The starting design was a 76-residue minibinder, modelled with two helices and the long loop between them lying against a cupin domain-containing protein.

Target sequence: MQVFDLKAMKAYSYEERDKNVFYKAKEFKARIIELQAGGEMPTCEMASYVIFYVIEGAAEVRVNQEIINIKEGQCLITEPATLSMRTNDGVKIMGIQVVKS

Starting design: GRLRRFLAVMYREAMRFLIERGRMPGNPARVPDPGWFDEPEEILAAIRMMLRRMSGAERREFMRQFRRALREELQQ

The predicted pose of the binder on its target:
Amino acid sequence: MQVFDLKAMKAYSYEERDKNVFYKAKEFKARIIELQAGGEMPTCEMASYVIFYVIEGAAEVRVNQEIINIKEGQCLITEPATLSMRTNDGVKIMGIQVVKS
Amino acid sequence: GRLRRFLAVMYREAMRFLIERGRMPGNPARVPDPGWFDEPEEILAAIRMMLRRMSGAERREFMRQFRRALREELQQ
């Protein structure tokens, strides 16, 4: 059992993004995602449920054909989908991938 | 491992195939690897989702694209 201070955690660069996984279990992975102003998370095809909790800032998330805006304190939960994300002013997010059993 | 490397190429090429045809947003020259997935089964599941979006003719064309990309990868 561990307690994580999400506000204090820092994200590594895209090149070192594996280090952003701060908890990994058989059932799920948790990571920090941090994008600078104008930054983006490239399109990916996700075969798992994904949870995005906004720690600070705001982001535009594309889920298949739908665009959804999320901001600090909000939580987006998606079924398997094509996902991408962008931010105008920067965003810090906890991302959780839930493994389908 | 060799399986994960094989599936990573297939994932990237399937993403590229769909992006090139306007079926998925993105830049076909900058397709990310499946870095979100640690297990081969996860990568395969994503590939299957993409293949279901292709017609039979598209799948044959995709297989030609994938075989070429895989050959280049194995020349490393």

In the binder's loop, W36 rested among target R31, I33, M41, M46 and Q97, while D33 paired with target R17 and D38 with target K24 and K29. From the first helix, Y11 hydrogen-bonded to the backbone of target E45, and M15 covered target T43 and C44. The second helix surrounded target E45 with A46, M49, M50 and R53.

All structures and changes in affinity described here were computed, not measured. Each step mutated the best design so far, the parent sequence, and its mutations were carried forward only if predicted binding improved.

The first step, F37Y with A46W, sharply lowered predicted affinity relative to the starting design. Binder F37 had lain against target M46, and A46 against target E45, but the variant could not be placed reliably. Tryptophan may have been too bulky for the alanine's space, though the mutations were not tested separately.

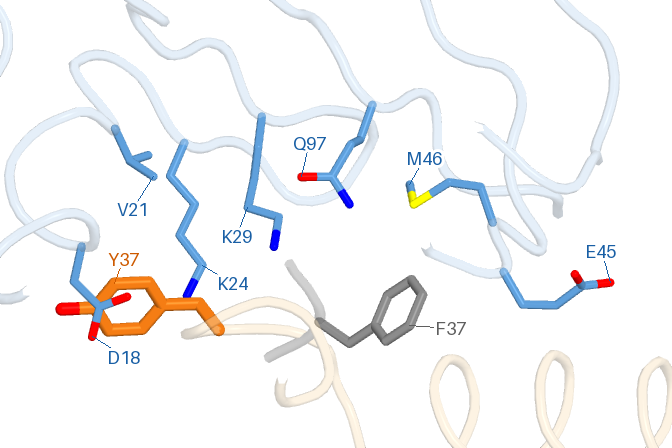
F37Y overlaid on the parent's pose near target K29, E45, M46 and Q97, with the old side chain gray, the new one orange and target residues blue. Each close-up shows one of several predicted models, with close polar atoms joined by dashes; the discussion ignores those that don't recur across predictions.

Modelling suggested that, with D33E and F37A, the binder roughly retained its affinity. E33 preserved the salt bridge to target R17, while A37 let go of target M46. Binder D38 lost target K24, but R30, G35 and W36 picked up target E40, R17 and F52, respectively. The ring at binder position 37 appeared dispensable, at least in this combination.

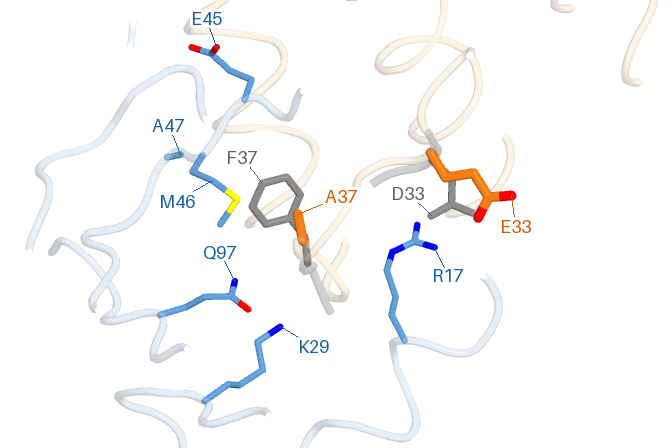
F37A and D33E with target R17, E45 and M46.

When R23Q and F37Y were introduced, predicted binding was essentially unchanged. Binder position 23 had no stable contact before or after. Y37 stayed against target M46 and added hydrogen bonds to the backbone of target E45 and A47, while W36 lost target I33. This tolerance of tyrosine made A46W the likelier cause of the first step's loss.

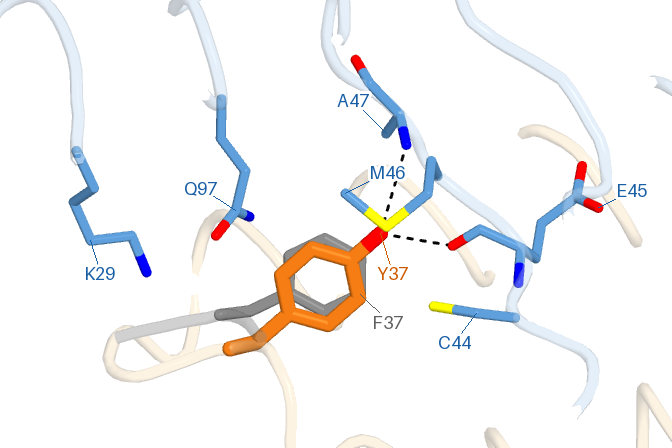
F37Y beside target E45, M46 and A47.

Against the same parent sequence, D33N with M49F lowered predicted affinity. Asparagine removed the charge that had paired with target R17, and phenylalanine put a rigid ring where flexible methionine had fitted against target E45, A47 and P80. Either could have mattered, and no dependable pose emerged to distinguish them.

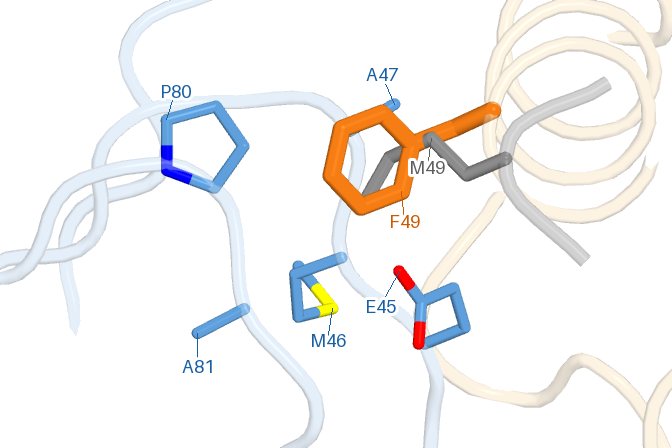
M49F among target E45, A47 and P80.

With E42G and M50L, the binder lost affinity in the model. E42 had only grazed target A47 and V99, and M50 had leaned on target E45. The variant's placement was uncertain, but glycine may have loosened the second helix, or branched leucine may have fitted less well than methionine.

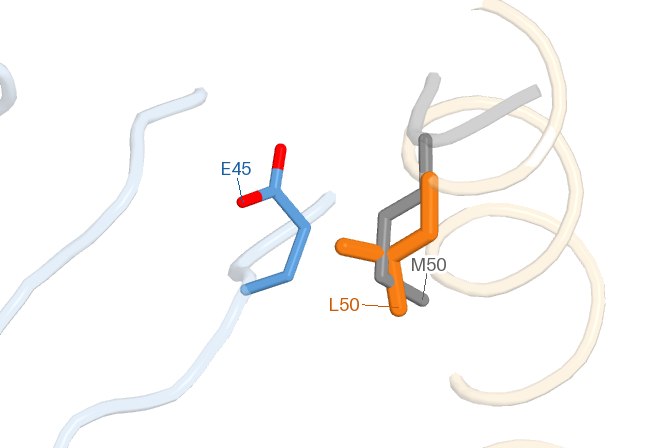
M50L next to target E45.

When P25E and F37N were introduced, predicted binding improved greatly. N37 traded packing against target M46 for a hydrogen bond to the backbone of target E45, an interaction well suited to a small amide. E25 stayed against target R62 but lost the backbone hydrogen bond to target T43.

Elsewhere, binder G35 bonded through its backbone to target R17, and Y11 and W36 gained packing on target E45 and F52, respectively. The links from W36 to target K29 and from D38 to target K24 disappeared. The loop may have settled into a better fit, although neither mutation could be credited alone. Both entered the parent sequence.

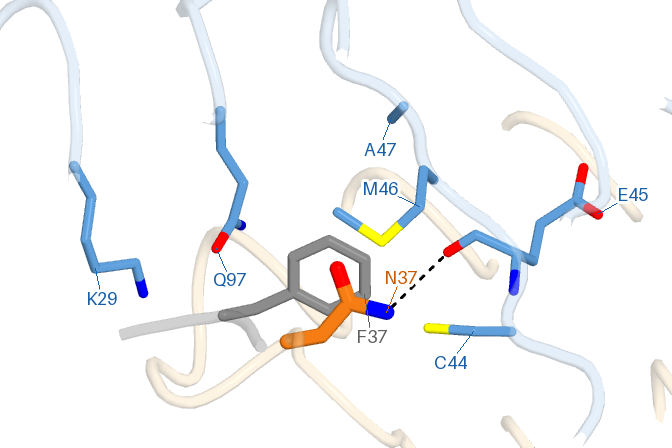
F37N with target C44, E45, M46 and A47.

With this new parent as the baseline, P32K and G35N greatly lowered predicted affinity. P32 had packed against target P42, whereas K32 merely brushed target Y14. N35 contacted target Y14 and R17, hydrogen-bonding to the former, but lacked glycine's backbone bond to the latter. The binder also shifted, suggesting that the proline, the glycine or both had helped shape the loop.

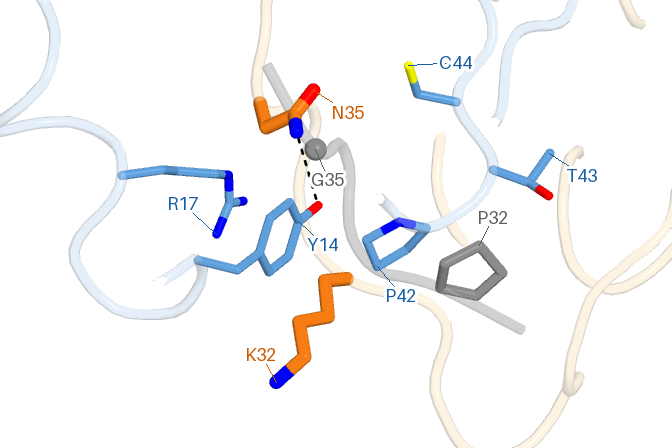
G35N and P32K near target Y14, R17 and P42.

Modelling indicated that R23L with A46L cost the binder much of its affinity. L23 gave up a marginal contact with target Q65, while L46 reached target A47 as well as E45. Despite some new loop contacts, binder Y11 lost its hold on target E45 and M15 lost target T43. The larger residue at position 46 may have pushed the first helix away.

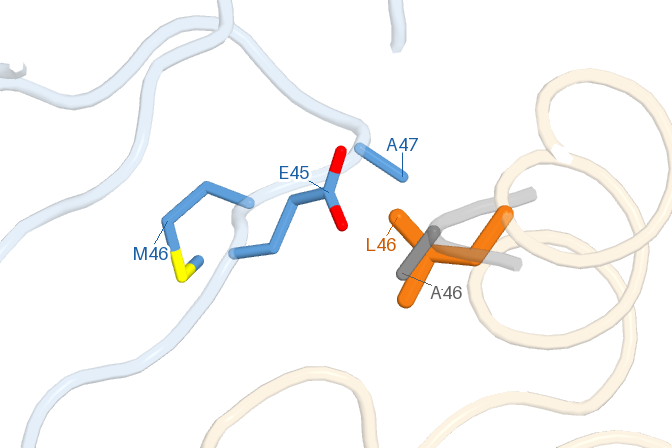
A46L beside target E45, M46 and A47.

Introducing P34W and D38Y weakened predicted binding severely. W34 lay against target R17, where proline had only skimmed target C44. Y38 met target D18 but sacrificed the parent's salt bridges to target K29 and R31. Binder W36 also lost its backbone bond to target Q97, and M49 left target E45. Aromatic packing seemed a poor substitute for charge pairing on this basic patch.

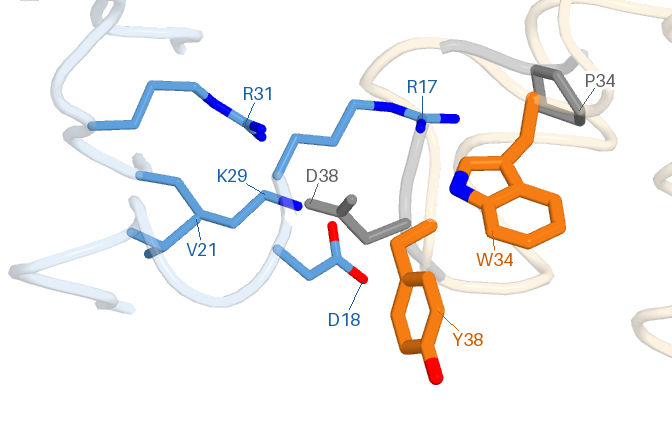
D38Y and P34W with target R17, D18, K29 and R31.

Relative to the parent sequence, M24F with A46D lowered computed affinity steeply. F24 kept target T43 and T82 and added E45, while D46 hydrogen-bonded to the backbone of target A47. However, D46 also sat against target E45, where like charges may have repelled. Losses elsewhere included the D33 salt bridge to target R17 and the W36 backbone bond to target Q97.

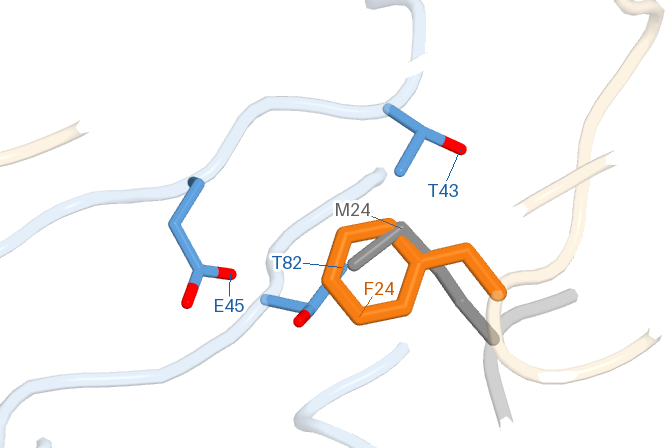
M24F among target T43, E45 and T82.

The model suggested that, with A46S and M49Q, the binder lost a great deal of affinity. A46 had touched target E45, and M49 had spread across target E45, M46, A47, P80 and A81. No trustworthy arrangement was found for the variant, but more polar side chains plausibly suited this largely nonpolar patch less well.

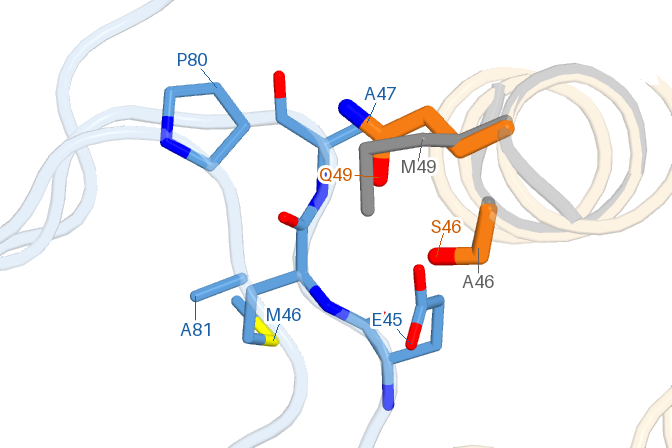
M49Q and A46S overlaid on the parent's pose near target E45, A47 and P80.

When R4E and W36L were introduced, predicted binding improved. L36 kept tryptophan's backbone bonds to target R31 and Q97 and its packing against target R31, I33, M41, M46 and F52. Binder R30, D33 and N37 gained packing on target P42, Y14 and M46, respectively, while Y11 and M49 lost some of theirs. The smaller leucine may have let the loop sit closer. Binder position 4 made no lasting contact in either form, but an indirect effect of its charge reversal remained possible. Both mutations were carried forward.

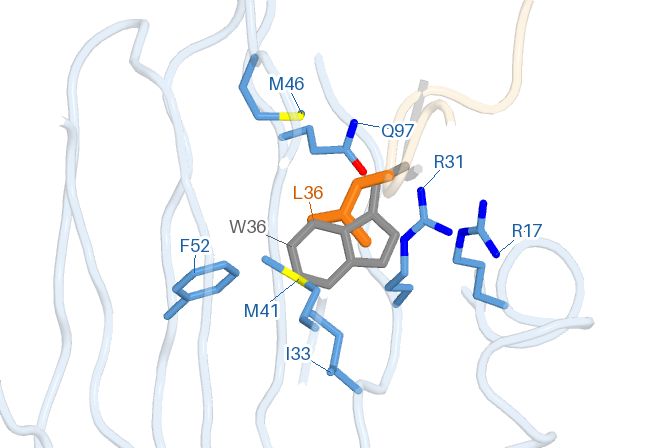
W36L surrounded by target R31, I33, M41, M46 and F52.

Compared with the updated parent sequence, D33L with M49Y greatly reduced expected affinity. Leucine could reproduce neither aspartate's hydrogen bond to target Y14 nor its salt bridge to target R17. Y49 held target A47 and P80 but lost E45. Binder R30 and L36 also slipped off target P42 and I33, respectively, consistent with a less well anchored loop.

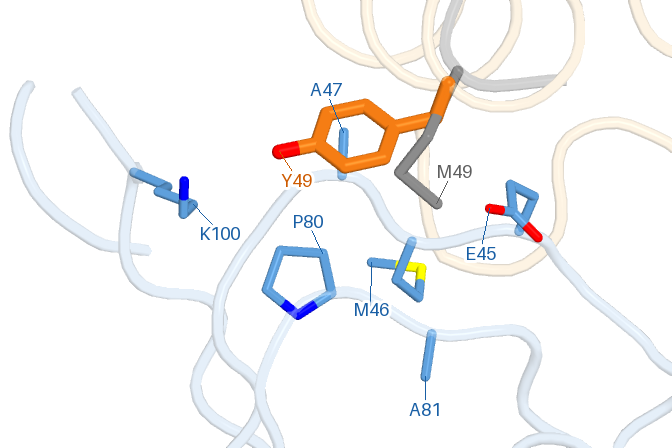
M49Y near target E45, A47 and P80.

With E39P and E42N, the binder suffered a large loss of modelled affinity. E39 had paired with target K24, and E42 with target K29, and neither replacement carried a charge. The variant's binding mode was unresolved, so lost attraction and backbone strain from proline were both possible explanations.

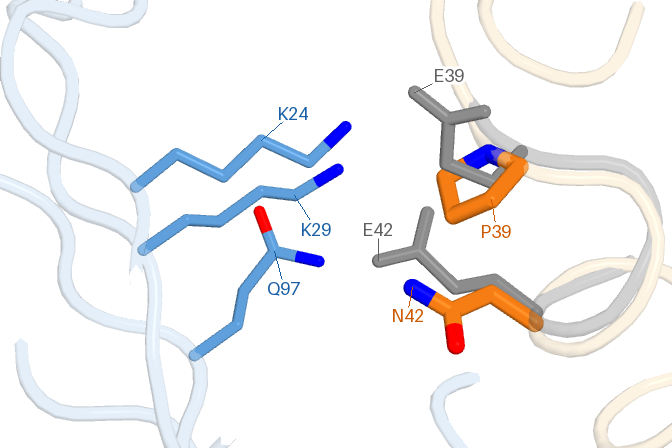
E42N and E39P overlaid on the parent's pose beside target K24, K29 and Q97.

When M15L and the reversion L36W were introduced, predicted binding weakened. M15 had covered target T43 and C44, whereas L15 scarcely reached the threonine. W36 made the same contacts as leucine, though binder N37 lost target M46. The result fitted a preference for methionine's reach at position 15, for leucine at position 36, or both.

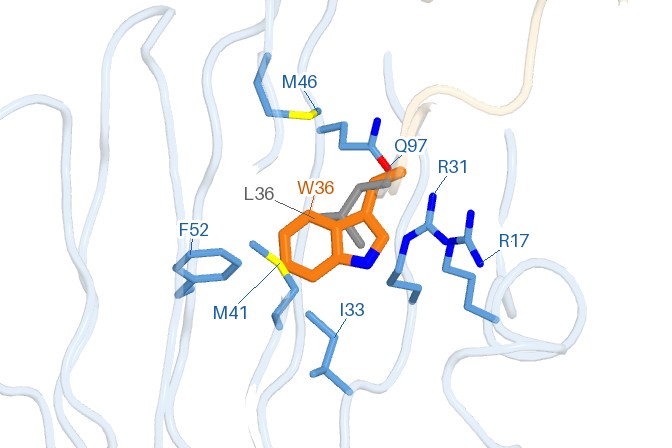
L36W among target R31, I33, M41, M46 and F52.

Against the parent sequence, M24H with R30Y lowered predicted affinity drastically. M24 had rested on target T43 and T82, and R30 on target P42. Rings may have fitted less readily than these flexible chains, but the variant's position was too uncertain for contacts to explain the loss.

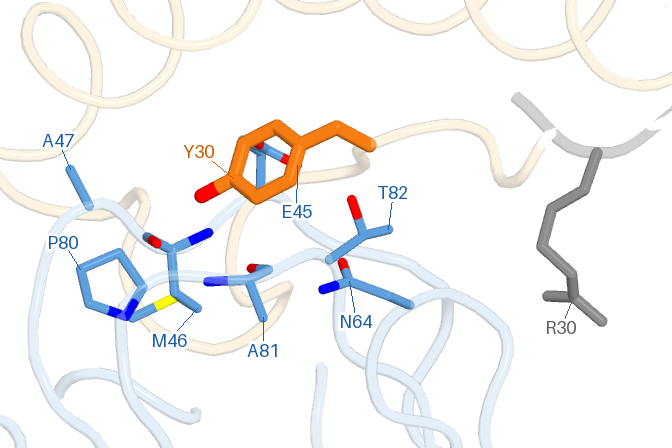
R30Y overlaid on the parent's pose, with target E45, N64, P80 and T82.

Modelling suggested that the binder also lost affinity when R30Y was paired with M15L. Y30 maintained contact with target P42, while L15 kept target T43 but not C44. Binder M49 gained target A81, and D33 lost its packing on target Y14. Both variants carrying M15L had lost target C44, which implicated that mutation without isolating it.

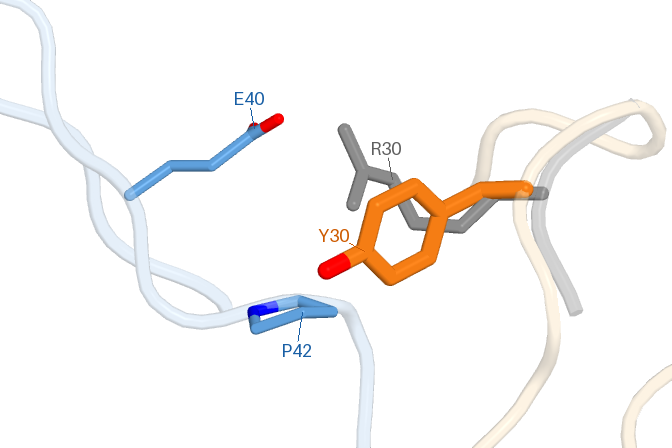
R30Y beside target E40 and P42.

When Y11F and D33L were introduced, predicted binding was greatly weakened. Phenylalanine lacked the hydroxyl for bonding to the backbone of target E45, and leucine again removed the carboxylate facing target Y14 and R17. The variant could not be positioned with confidence, but the loss of these polar anchors was a likely cause.

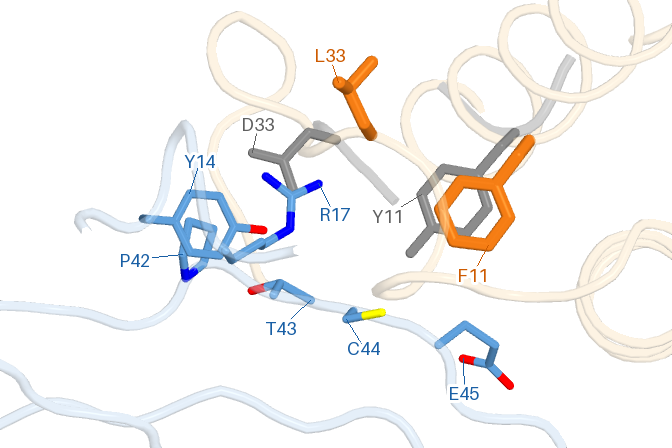
D33L and Y11F with target Y14, R17 and E45.

The best design overall carried R4E, P25E, W36L and F37N. It was predicted to bind far better than the starting design, and its interface was modelled with confidence.

Final design: GRLERFLAVMYREAMRFLIERGRMEGNPARVPDPGLNDEPEEILAAIRMMLRRMSGAERREFMRQFRRALREELQQ

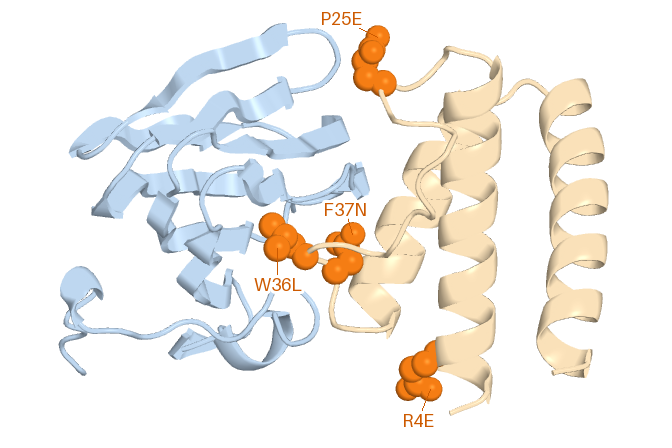
The whole final complex, with the target pale blue, the binder pale orange and the side chains that differ from the start as orange spheres.

The predictions favored a binder whose loop placed a hydrophobic residue at position 36 against target I33, M41, M46 and F52, with its backbone bonded to target R31 and Q97. The best combination had leucine there, followed by N37 bonding to the backbone of target E45. Around this core they favored acidic side chains: D33 for target Y14 and R17, where glutamate also seemed tolerated, and D38, E39 and E42 for the basic patch of target K24, K29 and R31.

Along target T43 to A47, the favored binder offered the Y11 hydroxyl, flexible methionines at positions 15, 24, 49 and 50, a small A46, and R53 to pair with target E45. The predictions argued against removing the acids at the interface, enlarging A46, putting rings or polar groups at positions 24 and 49, or replacing the loop's P32, P34 and G35. Because every step changed two residues, these preferences were inferred from combinations, and were best supported where a pattern recurred, as at binder positions 33, 46 and 49.